The target is the DNA repair protein RadC from Eubacteriales.

Target sequence, possibly a single domain of the protein: MGVHRNCCREGGMNMKIISYNLELDEERKPMLVKDFMCDYNVMHPDPESIYKMMSEVFHADRLAEERAWLISMNTKLEPKGIFEVSHGKINQSLIGIQEIFTRLLLSGGNHFVIVHNHPSGNPIPSNADYEITNRLIEAGKVMDIKLEDHIVIGDNSHPYFSMREHEPNIFS

Starting binder: DDDDDDDDDLDEDEFDDLSQRLKDSDVSQLVLAMLRLLGQLFSDQDISKEQAKQLAKQLFKLKKQIRKAQRKRLREDEDE

Computed backbone of the complex, before any changes:
């Protein structure tokens, strides 16, 4: 059962931010289940807009442990769903790639963004963060589902690091 | 290790049979089949260039089937 949250509302354009879990149905087939949803003004696909949404809705700038999220998007770069994913598995194994693409395929995503946080407050990516980014780009080329950015969230002094902004050639 | 150069790839007949059985499957079953192939392509085990090409071809075909099934479901929801 999903939980509705009131996150931010203004009179302009409205959208829904939907967080999903992946569960098994009675035949043990994977299905998407809404975790919660909230009304939101608008999230643009640029890093600052994504940072604001992730901070306001998921509190990503103030979590005590590292977490990672997948933002599944349509061809217009509008969000179709947001999934918490295992950060360690993304960095270390095939399971991270399968975890990402299961959710993209089930949600009908054509583009995606990966977000994770550094509880230290320092958003500079590690070498391992770049390694998984390159692997996701390669898998995305095979699957024709494009990784648009990998964003690391820090603290109020250093809000985020967008890999696309700093290394645009790996995302071309 | 003895590498069988005589085509360890799934031939087109084997893949077409799998695709036929999956045409009547819901989106979740297609996704499961897709994940199995993706795991073979990105496994820790070495695979040949020919195996990688065949897996990528099969993945592309399955993705098209998933997209077709998703579009059909959306049209049915809109045509009330």
């Amino acid at each position: 059962m999903g939980v509705h949250r009131n996150c931010c509302r203004e009179g302009g354009m409205n959208m829904k931010i939907i967080s999903y879990n992946l569960e098994l149905d009675e035949e043990r087939k994977p299905m998407l289940v809404k975790d919660f949803m909230c009304d939101y003004n608008v999230m643009h696909p640029d890093p600052e807009s994504i940072y604001k949404m992730m901070s306001e809705v998921f509190h990503a700038d103030r979590l005590a442990e590292e977490r990672a999220w997948l933002i599944s998007m349509n061809t217009k770069l509008e969000p179709k769903g947001i999934f918490e994913v295992s950060h360690g598995k993304i960095n270390q194994s095939l399971i991270g790639i399968q975890e990402i693409f299961t959710r993209l395929l089930l949600s009908g995503g054509n583009h995606f963004v990966i977000v994770h946080n550094h509880p230290s407050g320092n958003p500079i990516p590690s070498n391992a963060d770049y390694e998984i980014t390159n692997r996701l780009i390669e898998a995305g080329k095979v699957m024709d589902i494009k990784l648009e950015d990998h964003i690391v969230i820090g603290d109020n002094s250093h809000p985020y690091f967008s890999m696309r902004e700093h290394e645009p050639n790996i995302f071309s | 290790d003895d590498d069988d150069d005589d085509d360890d790839d799934l031939d087109e007949d084997e893949f077409d049979d799998l695709s036929q059985r999956l045409k009547d499957s819901d989106v979740s079953q297609l996704v499961l089949a897709m994940l199995r192939l993706l795991g073979q392509l990105f496994s820790d085990q070495d695979i040949s260039k020919e195996q990688a090409k065949q897996l990528a071809k099969q993945l592309f075909k399955l993705k098209k089937q998933i997209r077709k099934a998703q579009r059909k479901r959306l049209r049915e929801d809109e045509d009330e």

Every structure and effect on binding described here is a computer prediction, presumably a reasonable guess, but not a measurement.

## Trial 1: F42L

Phe42, on the binder's second helix, rests against the target's Glu138, Ala139 and Val142. The F42L variant is predicted to bind about as well as the parent, meaning the best design so far, and is not kept. Leucine holds on to Ala139 and trades the other contacts for target Leu94, which suggests that the aromatic ring is dispensable.

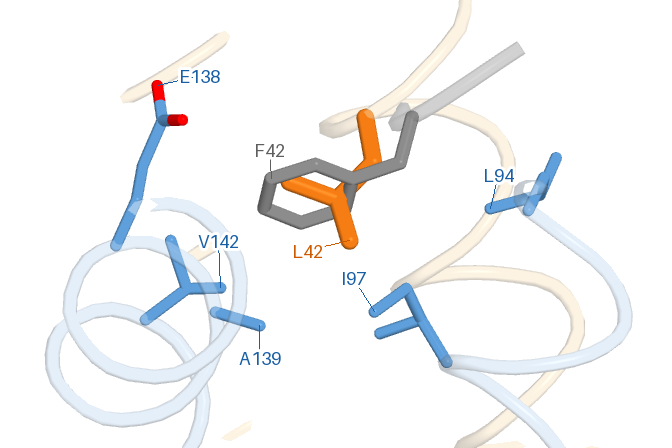
F42L near target Leu94, Ala139 and Val142, with the old side chain in gray, the new one in orange and the target's residues in blue. Only one of the repeated predictions is pictured each time, with dashes for its possible hydrogen bonds; the text goes by what most predictions agree on, which may be fewer bonds.

## Trial 2: D17Y

Asp17 sits on the binder's first helix and has no lasting contact with the target. With D17Y in place, the binder is expected to bind as before, so the parent stays. Tyrosine finds no partner either, and the small contact changes elsewhere seem to make no net difference.

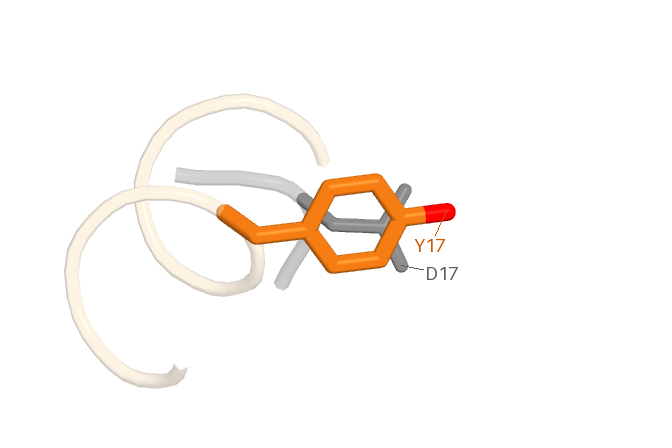
D17Y, with no target residue near enough to draw.

## Trial 3: S28V, L41A and F42L

These replacements all fall on the binder's second helix. Ser28 lies against target Lys29 and Pro30 and hydrogen-bonds to the Pro30 backbone, Leu41 touches target Val142, and Phe42 covers the patch around target Ala139.

For the combination, predicted binding is lower, and no reliable bound structure emerges. Since F42L alone is neutral, the cost may come from losing the serine hydroxyl, trimming Leu41, or making the changes together.

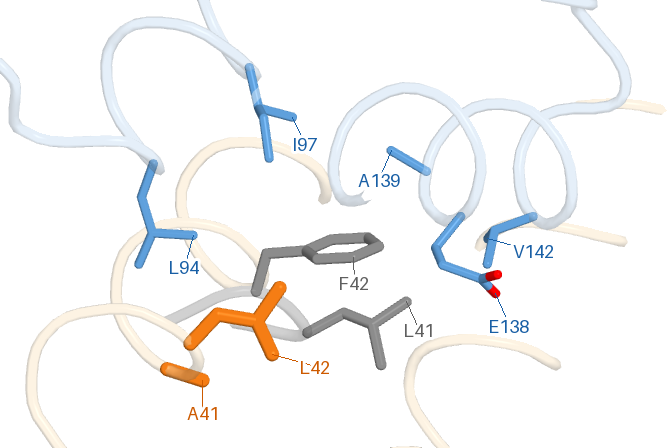
F42L and L41A near target Leu94, Ala139 and Val142.

## Trial 4: K63L

Lys63, on the binder's third helix, forms a salt bridge with target Asp144. It also lies along target Met143 and Asp144 and hydrogen-bonds to their backbones. Swap in K63L and the binder ends up weaker in the prediction, with no clear placement on the target. Leucine's side chain has neither a charge nor a hydrogen-bond donor, which probably explains the loss.

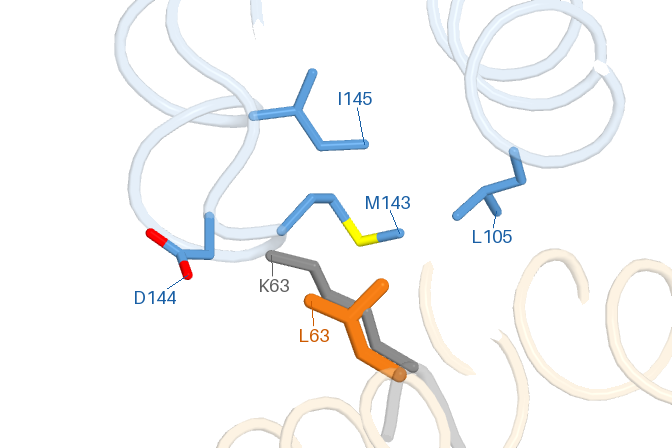
K63L beside target Met143, Asp144 and Ile145.

## Trial 5: S28F

This time binder Ser28, which hydrogen-bonds to the target's loop at Pro30, changes alone. The S28F variant is modelled as a poorer binder than the parent. Its position is too uncertain to read contacts from, but phenylalanine lacks the hydroxyl and may be too bulky to sit so close to the loop.

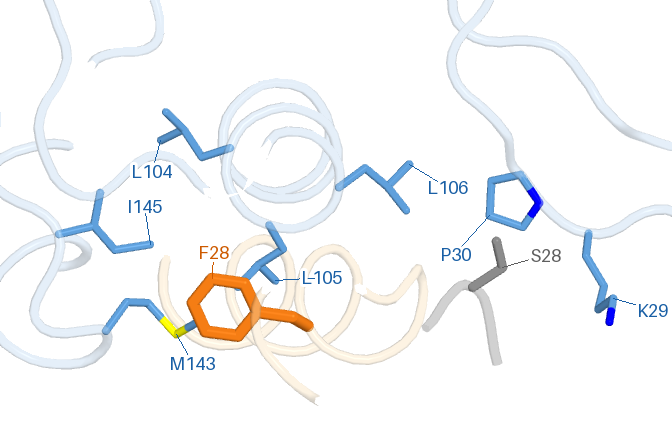
S28F, with the variant laid onto the parent's pose, shown with target residues including Lys29, Pro30 and Leu106.

## Trial 6: L59Y

Leu59, on the binder's third helix, only grazes target Val142 and Met143. Carrying L59Y, the binder is predicted to bind less readily, and it has no dependable bound arrangement. A light contact need not mean spare room: tyrosine may be too large or too polar for this spot, or it may disturb the binder's own packing.

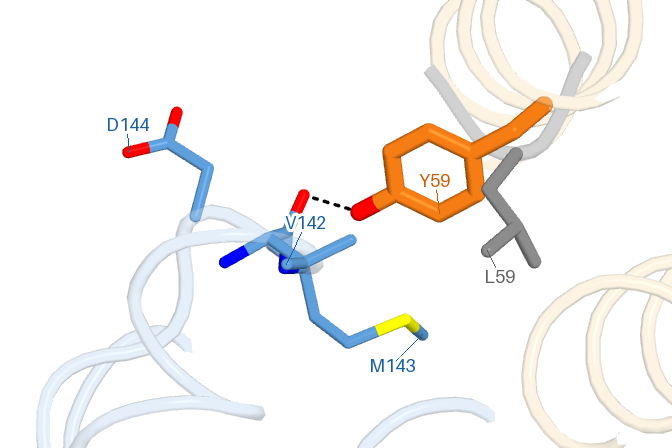
L59Y near target Val142, Met143 and Asp144.

## Trial 7: K63M

Binder Lys63, the salt-bridge partner of target Asp144, now becomes methionine, which is similarly long and unbranched. For K63M, computed binding is lower, and where the binder sits is unclear. With leucine and methionine both falling short, the likely requirement is lysine's charged, hydrogen-bonding tip, since a similar shape is not enough.

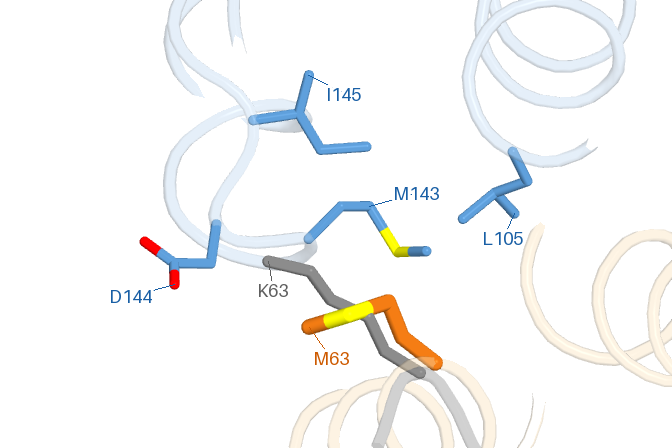
K63M beside target Met143, Asp144 and Ile145.

## Trial 8: F42N

Binder Phe42 gives up the ring that touches target Glu138, Ala139 and Val142 in exchange for a small polar amide. With F42N swapped in, the predicted result is a weaker binder with no trustworthy pose. Leucine is tolerated here and asparagine is not, so the position appears to need a sizeable hydrophobic side chain.

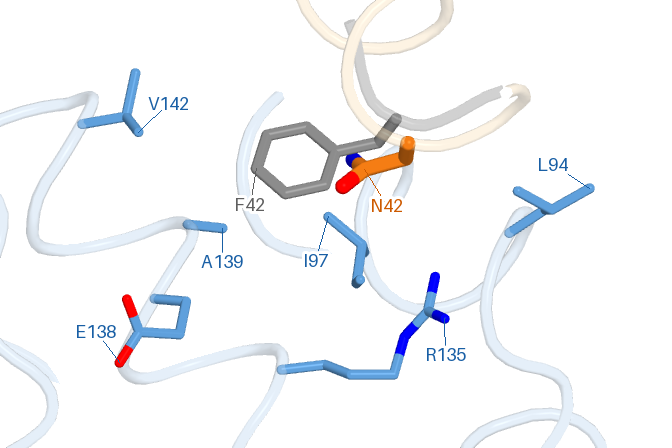
F42N among target Leu94, Ile97, Arg135, Glu138, Ala139 and Val142.

## Trial 9: R67I

Arg67, on the binder's third helix, hydrogen-bonds to target Asn110. In the prediction, R67I behaves as a compromised binder, leaving the starting design as the parent. The new contacts cannot be read reliably, but a short, nonpolar isoleucine presumably cannot replace arginine's reach and hydrogen bonding.

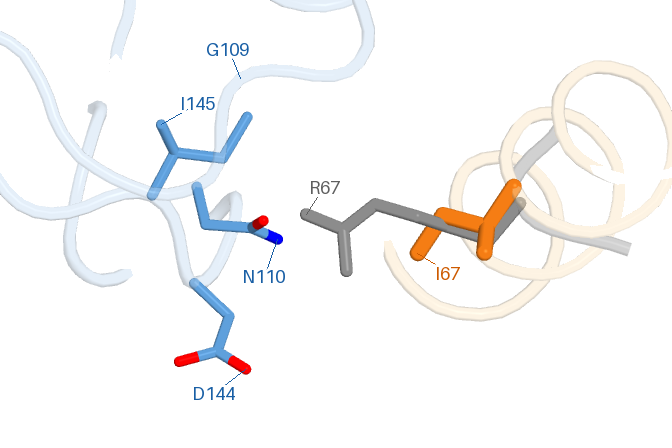
R67I near target Gly109, Asn110 and Asp144.

## Trial 10: L35I

Leu35, in the middle of the binder's second helix, presses against target Gln98 and Thr102 and makes a backbone hydrogen bond to Gln98. With L35I, the binder is expected to bind more readily, and this variant becomes the parent.

Isoleucine still touches Gln98 and Thr102 and adds target Phe101 and Leu105. The hydrogen bond to Gln98 is not seen in this structure, while binder Phe42 gains a backbone hydrogen bond to target Arg135. Leucine and isoleucine are isomers, so the gain probably comes from shape: branching nearer the backbone seems to fit this face of the target helix better.

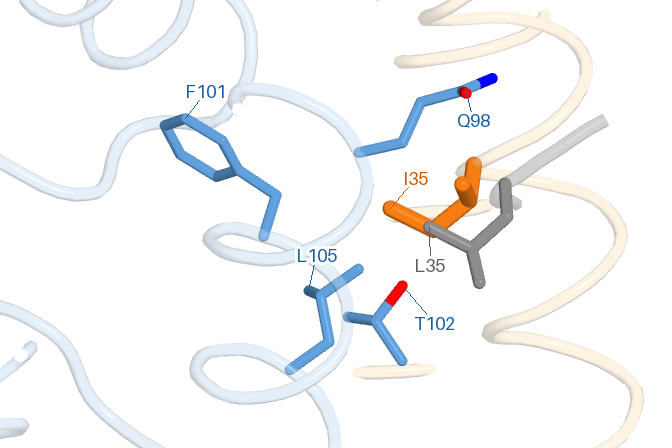
L35I against target Gln98, Phe101, Thr102 and Leu105.

## Trial 11: F15L, L18I and Q70R

Phe15 and Leu18, on the binder's first helix, make no consistent contact with the target. Gln70, on its third helix, hydrogen-bonds to the backbone of target Leu105. For these replacements together, modelled binding is lower, and none is kept.

The binder shifts on the target, and Arg70 bonds to the backbone of target Leu106 instead. Positions 15 and 18 still have no regular partner. That makes Q70R a natural suspect, although the other replacements could act through the binder's fold.

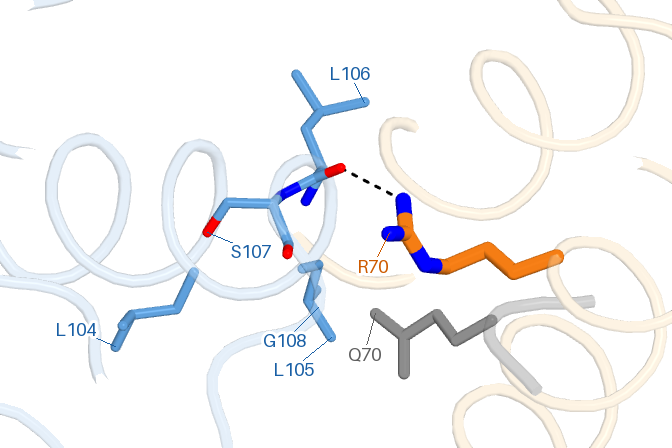
Q70R near target Leu105, Leu106, Ser107 and Gly108.

## Trial 12: F42M

In the current parent, Phe42 touches target Ile97, Glu138, Ala139 and Val142 and has its backbone hydrogen bond to Arg135. Swap in F42M and the design ends up a far stronger predicted binder. It becomes the parent, carrying both L35I and F42M.

Methionine reaches target Leu94 while staying against Ile97, Glu138 and Ala139. Binder Leu38 exchanges target Ile97 for Val142, and binder Arg67 gains a hydrogen bond to the backbone of target Leu105. A flexible, unbranched hydrophobic chain may settle into this patch better than a ring. Leucine also reaches Leu94 in trial 1, on the earlier parent, without a gain, so that contact alone is unlikely to be the explanation.

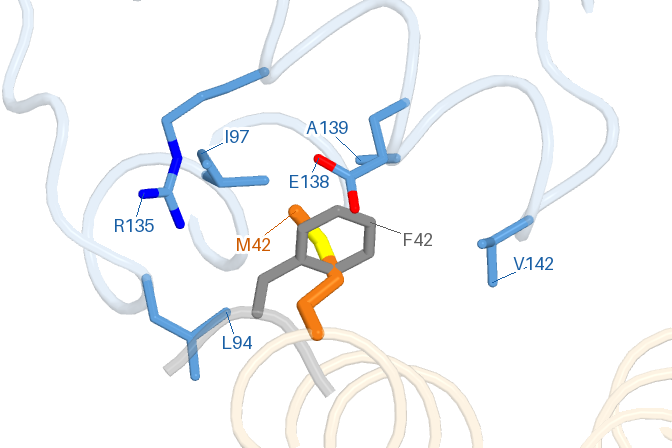
F42M among target Leu94, Ile97, Arg135, Glu138, Ala139 and Val142.

## Trial 13: Q70R

Binder Gln70, which now hydrogen-bonds to the backbones of target Leu105 and Leu106, is replaced on its own. With Q70R, the binder is predicted to bind far less readily.

Arginine bonds to the same partners, but the binder shifts, and its Arg67 loses contact with target Gly108 along with hydrogen bonds to the Leu105 and Gly109 backbones. A second long, positive side chain one helical turn away may crowd or repel Arg67. A replacement can keep its own contacts and still cost a neighbor dearly.

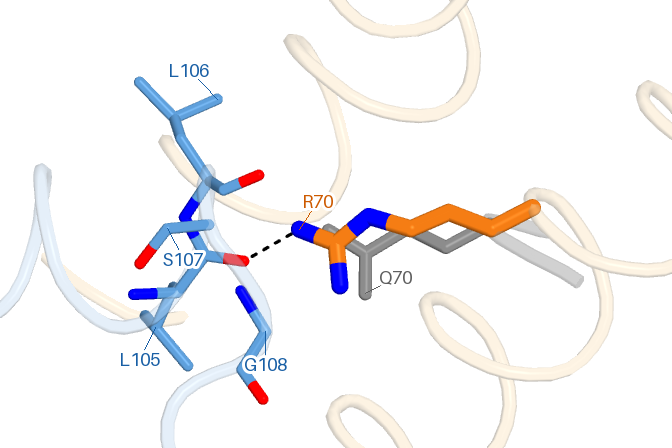
Q70R beside target Leu105, Leu106, Ser107 and Gly108.

## Trial 14: S19Q

Ser19, on the binder's first helix, has no stable target contact in the parent. For S19Q, predicted binding holds steady, and the serine stays. The longer glutamine does not engage the target either, which likely explains why so little changes.

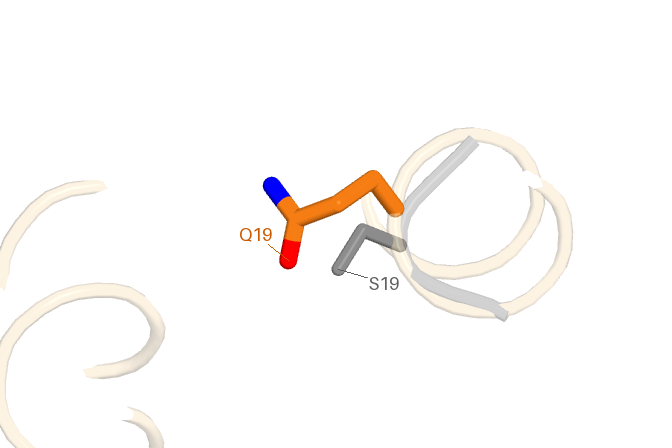
S19Q, with no target residue near enough to draw.

## Trial 15: E14D, L22S and Q45P

Glu14 and Leu22 lie on the binder's first helix, and Gln45 is in the loop after its second. None is in regular contact with the target. Swap in E14D, L22S and Q45P and the binder comes out stronger in the prediction, so all three are kept.

Ser22 just brushes target Leu32, while Asp14 and Pro45 have no steady partner. These contacts do not explain the gain, and no single replacement can take the credit.

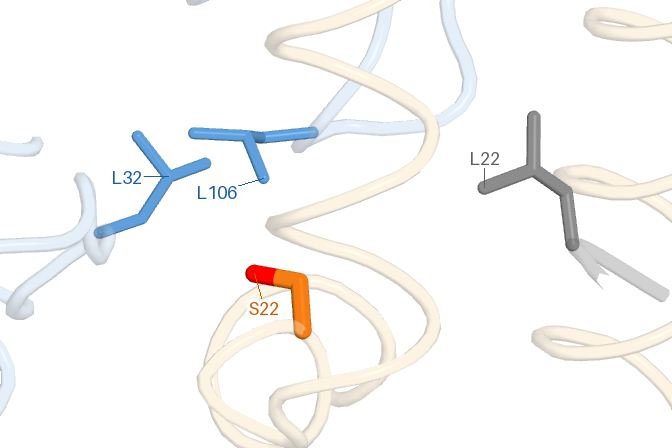
L22S near target Leu32 and Leu106, with the parent laid onto the variant's pose.

## What this target wants

The best design overall carries E14D, L22S, L35I, F42M and Q45P. It is predicted to bind far better than the starting binder, with a confidently modelled interface.

Final binder: DDDDDDDDDLDEDDFDDLSQRSKDSDVSQLVLAMIRLLGQLMSDPDISKEQAKQLAKQLFKLKKQIRKAQRKRLREDEDE

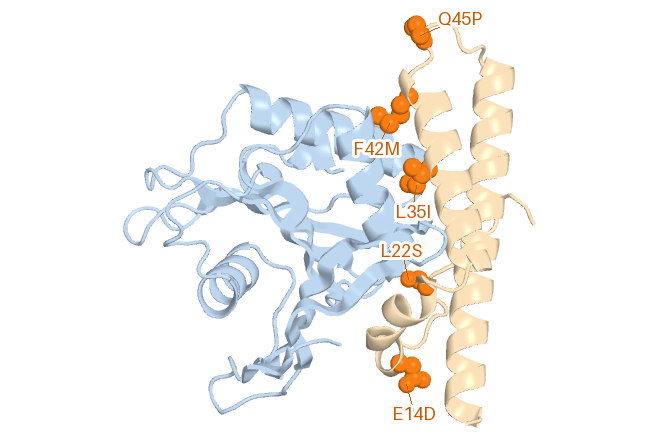
The final complex, with the target in pale blue, the binder in pale orange and the side chains that differ from the start as orange spheres.

The predictions favor a hydrophobic stripe along the binder's second helix. Val31, Met34, Ile35, Leu38, Leu41 and Met42 cover the target's helical surface, including Leu94, Ile97, Phe101, Leu105, Ala139, Val142 and Met143. Shape appears to matter within that stripe, with isoleucine preferred at 35 and methionine at 42.

Around it, they favor polar side chains that can bond to the target's backbone. A small serine at 28 meets target Pro30, and a neutral glutamine at 70 meets target Leu105 and Leu106. Lysine at 63 pairs with target Asp144, and arginine at 67 reaches target Leu105, Gly109 and Asn110. The first helix also joins the final modelled interface, with binder Phe15 against target Lys80 and Ser107 and binder Ser19 hydrogen-bonded to target Tyr20, so its earlier tolerance of change may no longer hold.

The predictions argue against hydrophobic replacements at 63 and 67, bulky rings at 28 and 59, a small polar residue at 42, and arginine at 70.